The target was the archaeal arsenate reductase ArsC1: MKLYHNPRCSKSRQTLDLVNNESPEIVLYLKNPLSKQQIKDLITRLKDPISELIRWGDKEAPNKPEHIDSGVIIDILVENPKLMQRPILDNGKVAIICRPPEKSLDLF

The starting nanobody, numbered sequentially along its chain like the target, was: QVQLQESGGGLVQAGGSLRLSCAASGNTDIVKSMGWYRQAPGKEREFVAAIARTGLTDYADSVKGRFTISRDNAKNTVYLQMNSLKPEDTAVYYCASNYRTYWGQGTQVTVSS

Predicted structure:
């Protein structure tokens, strides 16, 4: 099980505190950015709408296109990993955006 | 299809205790997390507590230390022990499962001063 984590994000810290007893692998995706293939694979497991994987409200985000497919998501995240929504909990079969943090309990 | 049925609501004086129950029926094999939300008049429904199939728990800050969630997987039932109740705990309490996918009809909890 992996937790895609940003220590500067309060919801990411709250989710880590919640699930820490399950000993998830902590993925610091800003220090070690995901490859194009890793992003593609993550999208295939994501239960949330794929458009939610982008932090569209961030000042560095592009204008949200009317049509969003996986290619748009991958291109944005390869160029700027900061724009990935967090935290994400991923058990290798299913991934969820843990906003709010209690959403993580569905994977346990 | 999962059905959720709450019980245990009622009227209690401030400082008192109540225990809510919620039983899941139907296709219970798909039940994941279970939890409680509440809605006071004129307010939005808010998170109270949730429990994973494994027993991992989460609580809203407003209820930590006063409320305890527990679960009996064999009975597909979740419980909310509510101690040290305050008037601001007055609300309709809703059982939910699979992160807000399935909902009960709600049970009224009224805490008098």

All structures and binding outcomes described here were predicted by computation, and none was measured in an assay.

## Step 1: Lys32Val and Leu56Tyr

The predicted outcome for Lys32Val with Leu56Tyr, compared with the starting design, was a large loss. Lys32 in the binder's CDR1 had rested against target Asp106, near the like-charged target Lys47. Leu56 in CDR2 had nestled among the target's hydrophobic Val19, Leu105 and Phe108. The variant could not be placed reliably, perhaps because tyrosine was too bulky for that patch, and the starting design remained the best so far.

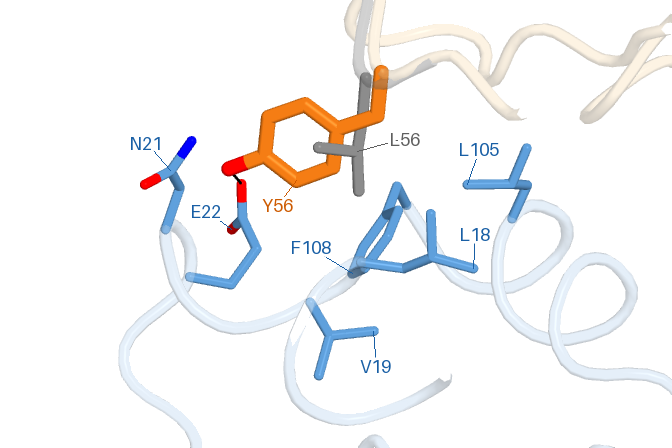
Leu56Tyr near target Val19, Leu105 and Phe108, with the old side chain gray, the new one orange and target residues blue. Dashes in these pictures mark polar contacts in a single prediction; the text follows the consensus of the predictions, so the two can differ.

## Step 2: Ser33Gly and Asp58Glu

The Ser33Gly and Asp58Glu variant was predicted to lose affinity. In CDR1, glycine kept serine's backbone hydrogen bond to target Asp106 but lost the side-chain bond and the packing against Asp106 and Leu105. In CDR2, Glu58 touched target Leu18 and Glu102 as aspartate had, still bringing an acid to an acidic partner, though their charges no longer sat as close. The lost packing was a plausible cause.

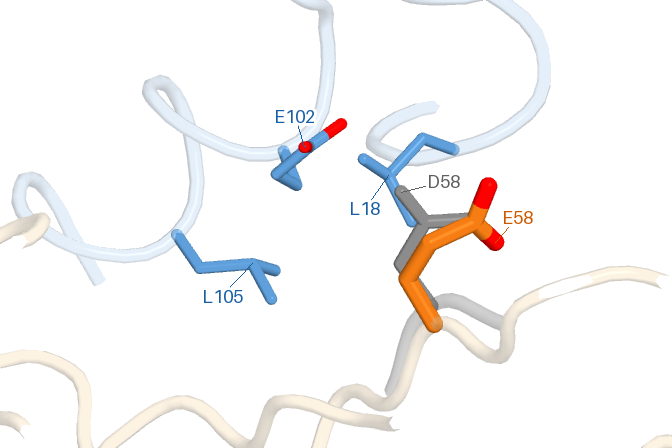
Asp58Glu beside target Leu18, Glu102 and Leu105.

## Step 3: Ser33Arg and Leu56Phe

The computed affinity conferred by Ser33Arg and Leu56Phe fell far below that of the best design so far. No dependable binding mode emerged. Arginine might seem a natural partner for target Asp106, but the small serine already lay against that residue, probably leaving little room. Phenylalanine preserved the hydrophobic character of binder position 56 while adding a rigid ring.

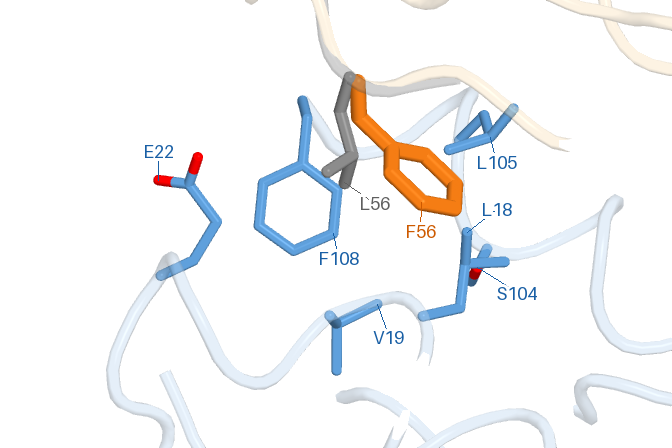
Leu56Phe, laid onto the earlier design's pose, near target Val19, Leu105 and Phe108.

## Step 4: Ile51Glu and Asn98His

The binder bearing Ile51Glu and Asn98His was predicted to underperform the best design so far by a wide margin. Ile51 in CDR2 had only grazed target Leu105, as Asn98 in CDR3 had grazed target Asp106. Such faint contacts did not explain why the variant's placement became uncertain. Ile51 usually faces a nanobody's core, where a charge could disturb the fold.

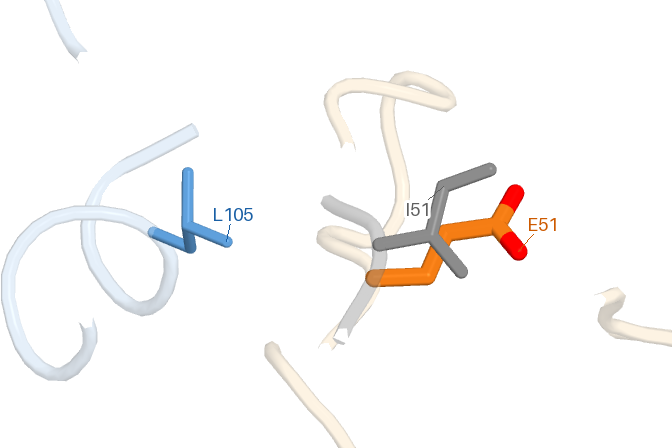
Ile51Glu near target Leu105.

## Step 5: Ile51Leu and Arg100Met

For Ile51Leu with Arg100Met, the modelled outcome was a large loss against the best design so far. The complex was again poorly defined, although binder Ile51 had scarcely reached the target and Arg100 in CDR3 had made no consistent contact. The contacts offered no explanation, but removing a positive charge facing an acidic surface may have mattered.

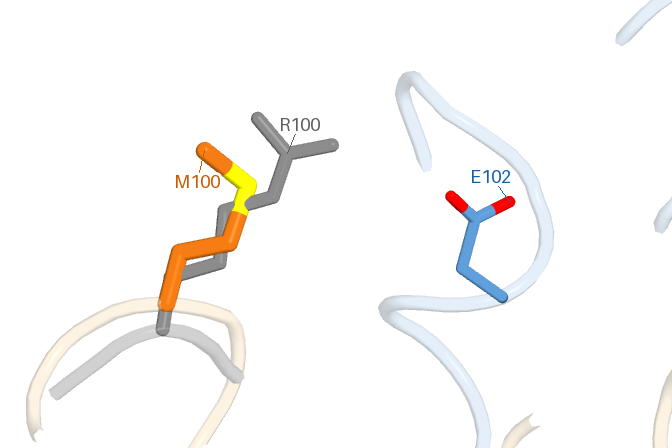
Arg100Met near target Glu102.

## Step 6: Asp58Phe and Tyr99Phe

The Asp58Phe and Tyr99Phe variant was predicted to gain affinity. Binder Phe58 kept the contacts with target Leu18 and Glu102, added Pro101 and removed aspartate's likely repulsion with Glu102. In CDR3, Phe99 lay against target Pro100 and Lys103 and retained the backbone hydrogen bond to Asp106, so tyrosine's hydroxyl seemed dispensable. Binder Leu56 also traded target Leu105 for Glu22. Charge relief was an attractive explanation, though neither mutation was tested alone. Both were carried forward.

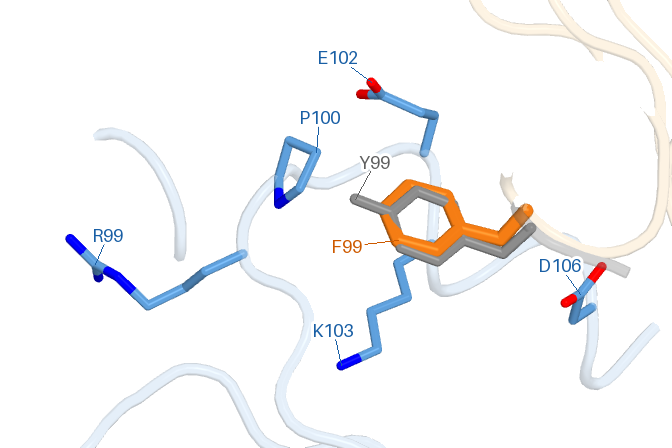
Tyr99Phe beside target Pro100, Lys103 and Asp106.

## Step 7: Asn98Tyr and Arg100Tyr

The predicted affinity with Asn98Tyr and Arg100Tyr trailed far behind that of the best design so far. In that design, binder Arg100 formed a salt bridge with target Glu102, which neutral tyrosine could not reproduce. The other tyrosine added bulk where Asn98 had just brushed target Asp106. Either could have left the variant without a credible pose.

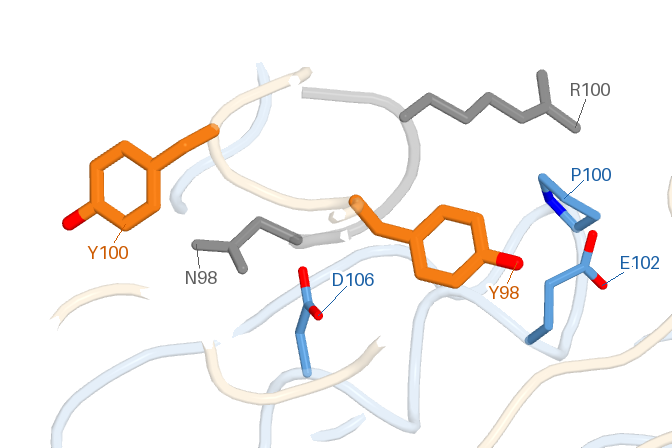
Arg100Tyr and Asn98Tyr, laid onto the earlier design's pose, near target Pro100, Glu102 and Asp106.

## Step 8: Phe58Tyr and Arg100Tyr

The binder carrying Phe58Tyr and Arg100Tyr performed far worse in the predictions than the best design so far. Its Tyr58 still touched target Leu18 and Glu102 but lost Pro101, while Tyr100 gave up the salt bridge and found no lasting partner. Binder Phe99 lost its backbone bond to target Asp106, and Leu56 moved from target Glu22 back to Leu105. A loosened CDR3 may have contributed.

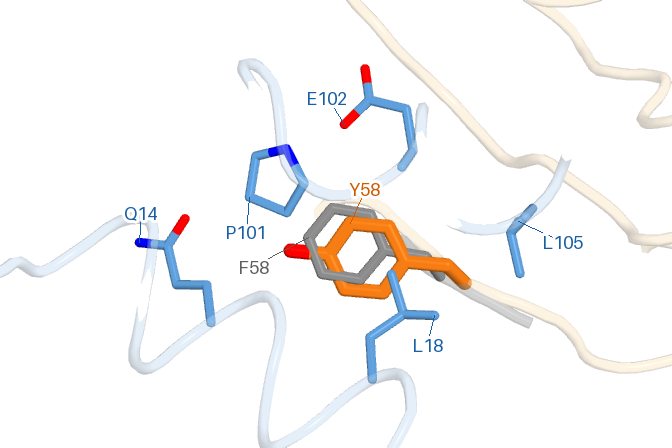
Phe58Tyr beside target Leu18, Pro101 and Glu102.

## Step 9: Arg53Asn and Leu56Phe

Set against the best design so far, Arg53Asn with Leu56Phe gave a large predicted loss. In CDR2, Arg53 had only skimmed target Phe108, whereas Leu56 had pressed against it and Glu22. As with the earlier rings at position 56, no reliable pose resulted, suggesting a poor fit for aromatic side chains.

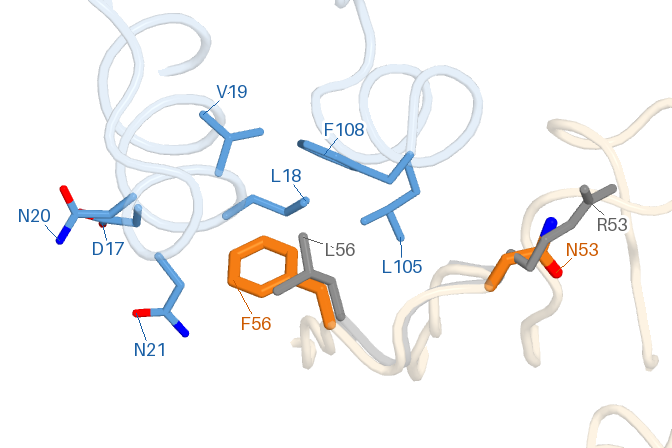
Leu56Phe and Arg53Asn near target Leu18, Val19 and Phe108.

## Step 10: Ser33Arg and Leu56His

The Ser33Arg and Leu56His variant was expected to lose much of its affinity. Its position on the target was unresolved. Arginine again replaced the compact serine bonded to target Asp106, and histidine brought a polar ring to leucine's place beside target Phe108. Their effects could not be separated.

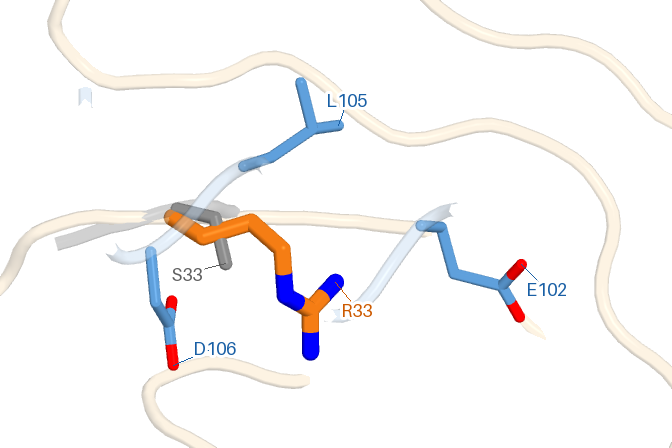
Ser33Arg, laid onto the earlier design's pose, near target Glu102, Leu105 and Asp106.

## Step 11: Ser33Ala and Thr54Ser

The computed affinity conferred by Ser33Ala and Thr54Ser roughly equalled that of the best design so far. Binder Ala33 lost the side-chain hydrogen bond to target Asp106 but, unlike glycine, kept the packing along with the backbone bond. A snug fit therefore seemed more important than the hydroxyl. In CDR2, Ser54 preserved threonine's packing and backbone-to-backbone bond with target Phe108. Binder Leu56 exchanged target Glu22 for Leu18 and Leu105, and Phe58 lost target Pro101. Neither mutation was kept.

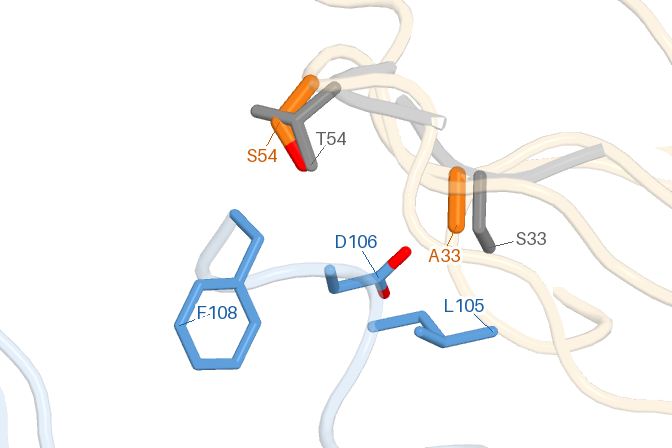
Ser33Ala and Thr54Ser beside target Leu105, Asp106 and Phe108.

## Step 12: Ser33Thr and Phe99Tyr

The binder with Ser33Thr and Phe99Tyr was predicted to fall far short of the best design so far. It could not be positioned with confidence. Tyr99 had sat against target Pro100 and Lys103 in the starting design, so suspicion fell on threonine, whose extra methyl group may have crowded target Leu105 and Asp106.

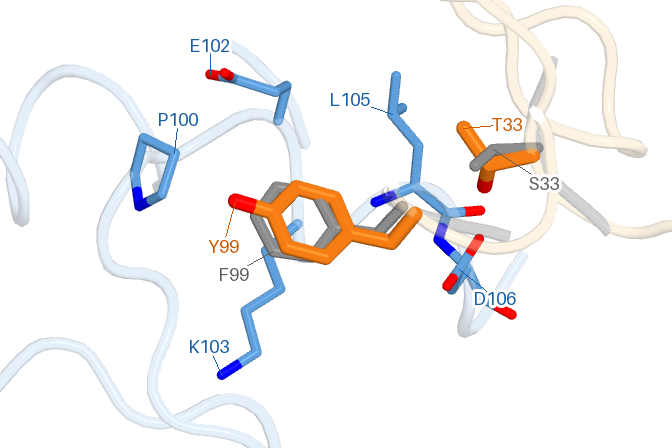
Phe99Tyr and Ser33Thr, laid onto the earlier design's pose, near target Pro100, Lys103, Leu105 and Asp106.

## Step 13: Thr54Trp and Asn98Lys

The modelled result of Thr54Trp with Asn98Lys was a large loss relative to the best design so far. No trustworthy pose remained. Tryptophan may have been too large to let the binder's backbone bond with target Phe108, as threonine and serine had. Any attraction between the new lysine and target Asp106 was apparently insufficient.

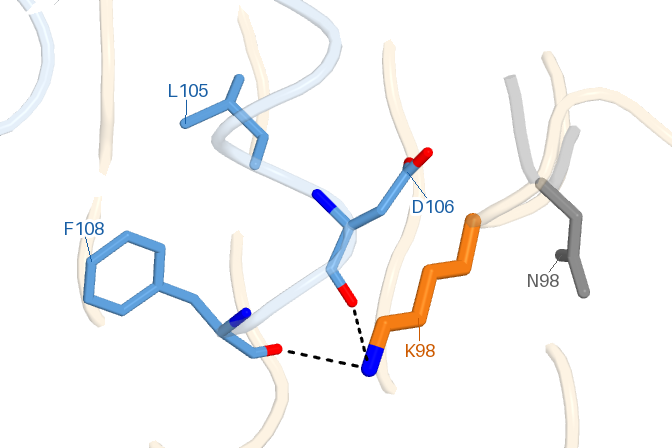
Asn98Lys near target Leu105, Asp106 and Phe108.

## Step 14: Lys32Ala and Phe99Tyr

The Lys32Ala and Phe99Tyr variant was predicted to bind more weakly than the best design so far. Binder Ala32 still touched target Asp106 and escaped the like charge of target Lys47, while Tyr99 kept phenylalanine's contacts. Binder Leu56 shifted from target Glu22 to Leu18 and Leu105. These contacts did not explain the loss, though lysine's charge may have suited Asp106.

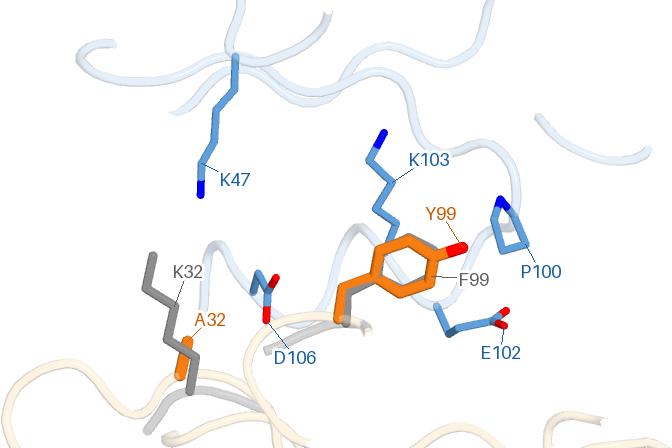
Phe99Tyr and Lys32Ala near target Lys47, Pro100, Lys103 and Asp106.

## Step 15: Ala52Ile and Leu56Tyr

Predicted affinity with Ala52Ile and Leu56Tyr lagged far behind that of the best design so far. Ala52 in CDR2 had been tucked against target Leu105 and Phe108, with Leu56 also touching Phe108. Enlarging both probably overfilled this hydrophobic patch, and the variant had no well-defined pose.

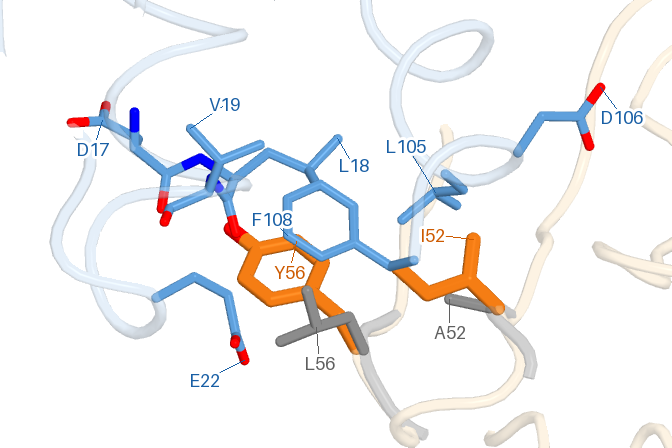
Leu56Tyr and Ala52Ile, laid onto the earlier design's pose, near target Val19, Leu105 and Phe108.

## Step 16: Asp29Ser and Phe58Trp

The binder bearing Asp29Ser and Phe58Trp outperformed the best design so far in the predictions. Its Trp58 kept target Leu18 and Glu102 and reached Gln14 in place of Pro101. Binder Thr54 gained a side-chain hydrogen bond to the backbone of target Phe108, and Leu56 returned from target Glu22 to Leu105. Position 29 in CDR1 made no steady contact before or after, although shedding an acid could have helped near an acidic surface. Both mutations were carried forward.

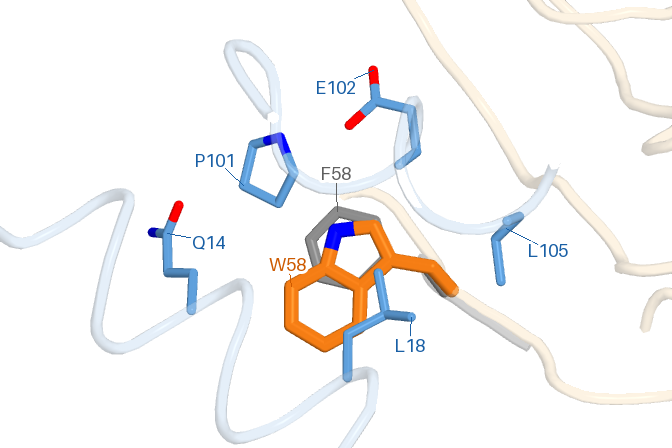
Phe58Trp beside target Gln14, Leu18 and Glu102.

## Step 17: Val31Ile and Trp58Ala

The predicted outcome for Val31Ile with Trp58Ala, against the best design so far, was a gain. Binder Ala58 touched only target Leu18, giving up Gln14 and Glu102, and binder Leu56 lost target Leu105. Neither valine nor isoleucine at CDR1 position 31 engaged the target consistently. The contacts did not account for the improvement, but it suggested that position 58 needed no large ring. Both mutations were kept.

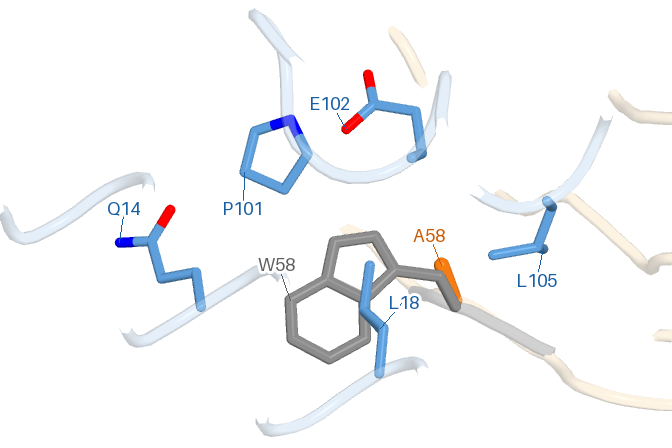
Trp58Ala near target Gln14, Leu18 and Glu102.

## Step 18: Arg53Lys and Leu56Asn

The Arg53Lys and Leu56Asn variant was expected to lose affinity. Binder Lys53, like arginine, only brushed target Phe108. Asn56 stayed against Phe108 and made hydrogen bonds to target Asn21 and the backbone of Leu18, but lost leucine's contact with Val19. Binder Thr54 also lost its backbone bond with Phe108. The new polar bonds apparently failed to repay those losses.

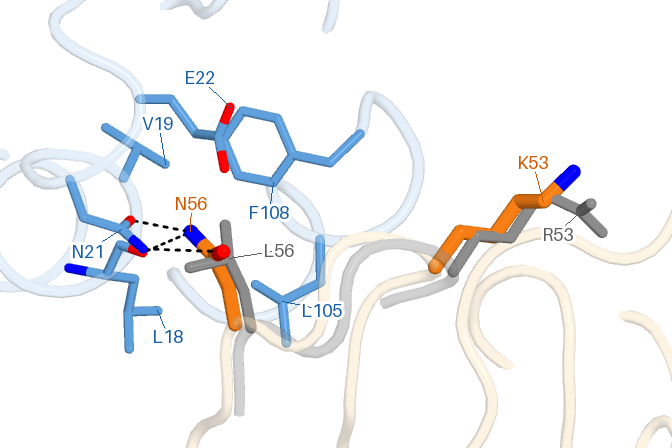
Leu56Asn and Arg53Lys near target Leu18, Val19, Asn21 and Phe108.

## Step 19: Lys32Leu and Asn98Gln

The computed affinity conferred by Lys32Leu and Asn98Gln was far below that of the best design so far. Binder Leu32 still rested on target Asp106, Gln98 still only grazed it, and framework Tyr37 gained a hydrogen bond to target Glu102. The contacts left the drop unexplained, although a positive charge beside Asp106 had again been removed.

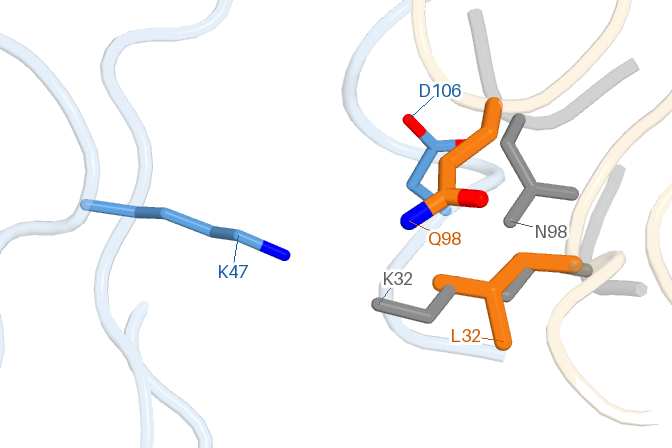
Lys32Leu and Asn98Gln near target Lys47 and Asp106.

## What the predictions favored

The best design overall came from step 17. It differed from the start by Asp29Ser, Val31Ile, Asp58Ala and Tyr99Phe, and was predicted to bind far better, with a confidently modelled interface.

Its sequence was: QVQLQESGGGLVQAGGSLRLSCAASGNTSIIKSMGWYRQAPGKEREFVAAIARTGLTAYADSVKGRFTISRDNAKNTVYLQMNSLKPEDTAVYYCASNFRTYWGQGTQVTVSS

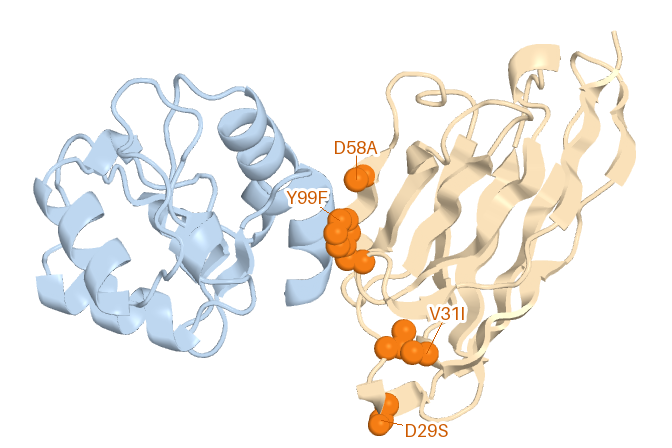
The final complex, with the target pale blue, the binder pale orange and side chains that differ from the start as orange spheres.

The predictions favored a close fit to the target's C-terminal helix and Phe108, and to the helix bearing Leu18 and Val19. Binder position 33 suited serine or alanine against target Leu105 and Asp106. Around target Phe108, the binder did best with a small Ala52, threonine or serine at 54 with its backbone bond intact, and an aliphatic Leu56. Position 58 did well with alanine, phenylalanine or tryptophan beside target Leu18, suggesting that an uncharged side chain mattered more than size. Binder Phe99 supplied a ring against target Pro100 and Lys103, framework Phe47 covered Glu102, and Lys32 lay against Asp106.

The predictions argued against an acid at binder position 58, rings or asparagine at 56, glycine or anything larger than serine at 33, and bulk at 52 or 54. Every variant replacing Lys32, Ile51, Arg53, Asn98 or Arg100 also fared worse. Because mutations always came in pairs, these preferences remained inferences.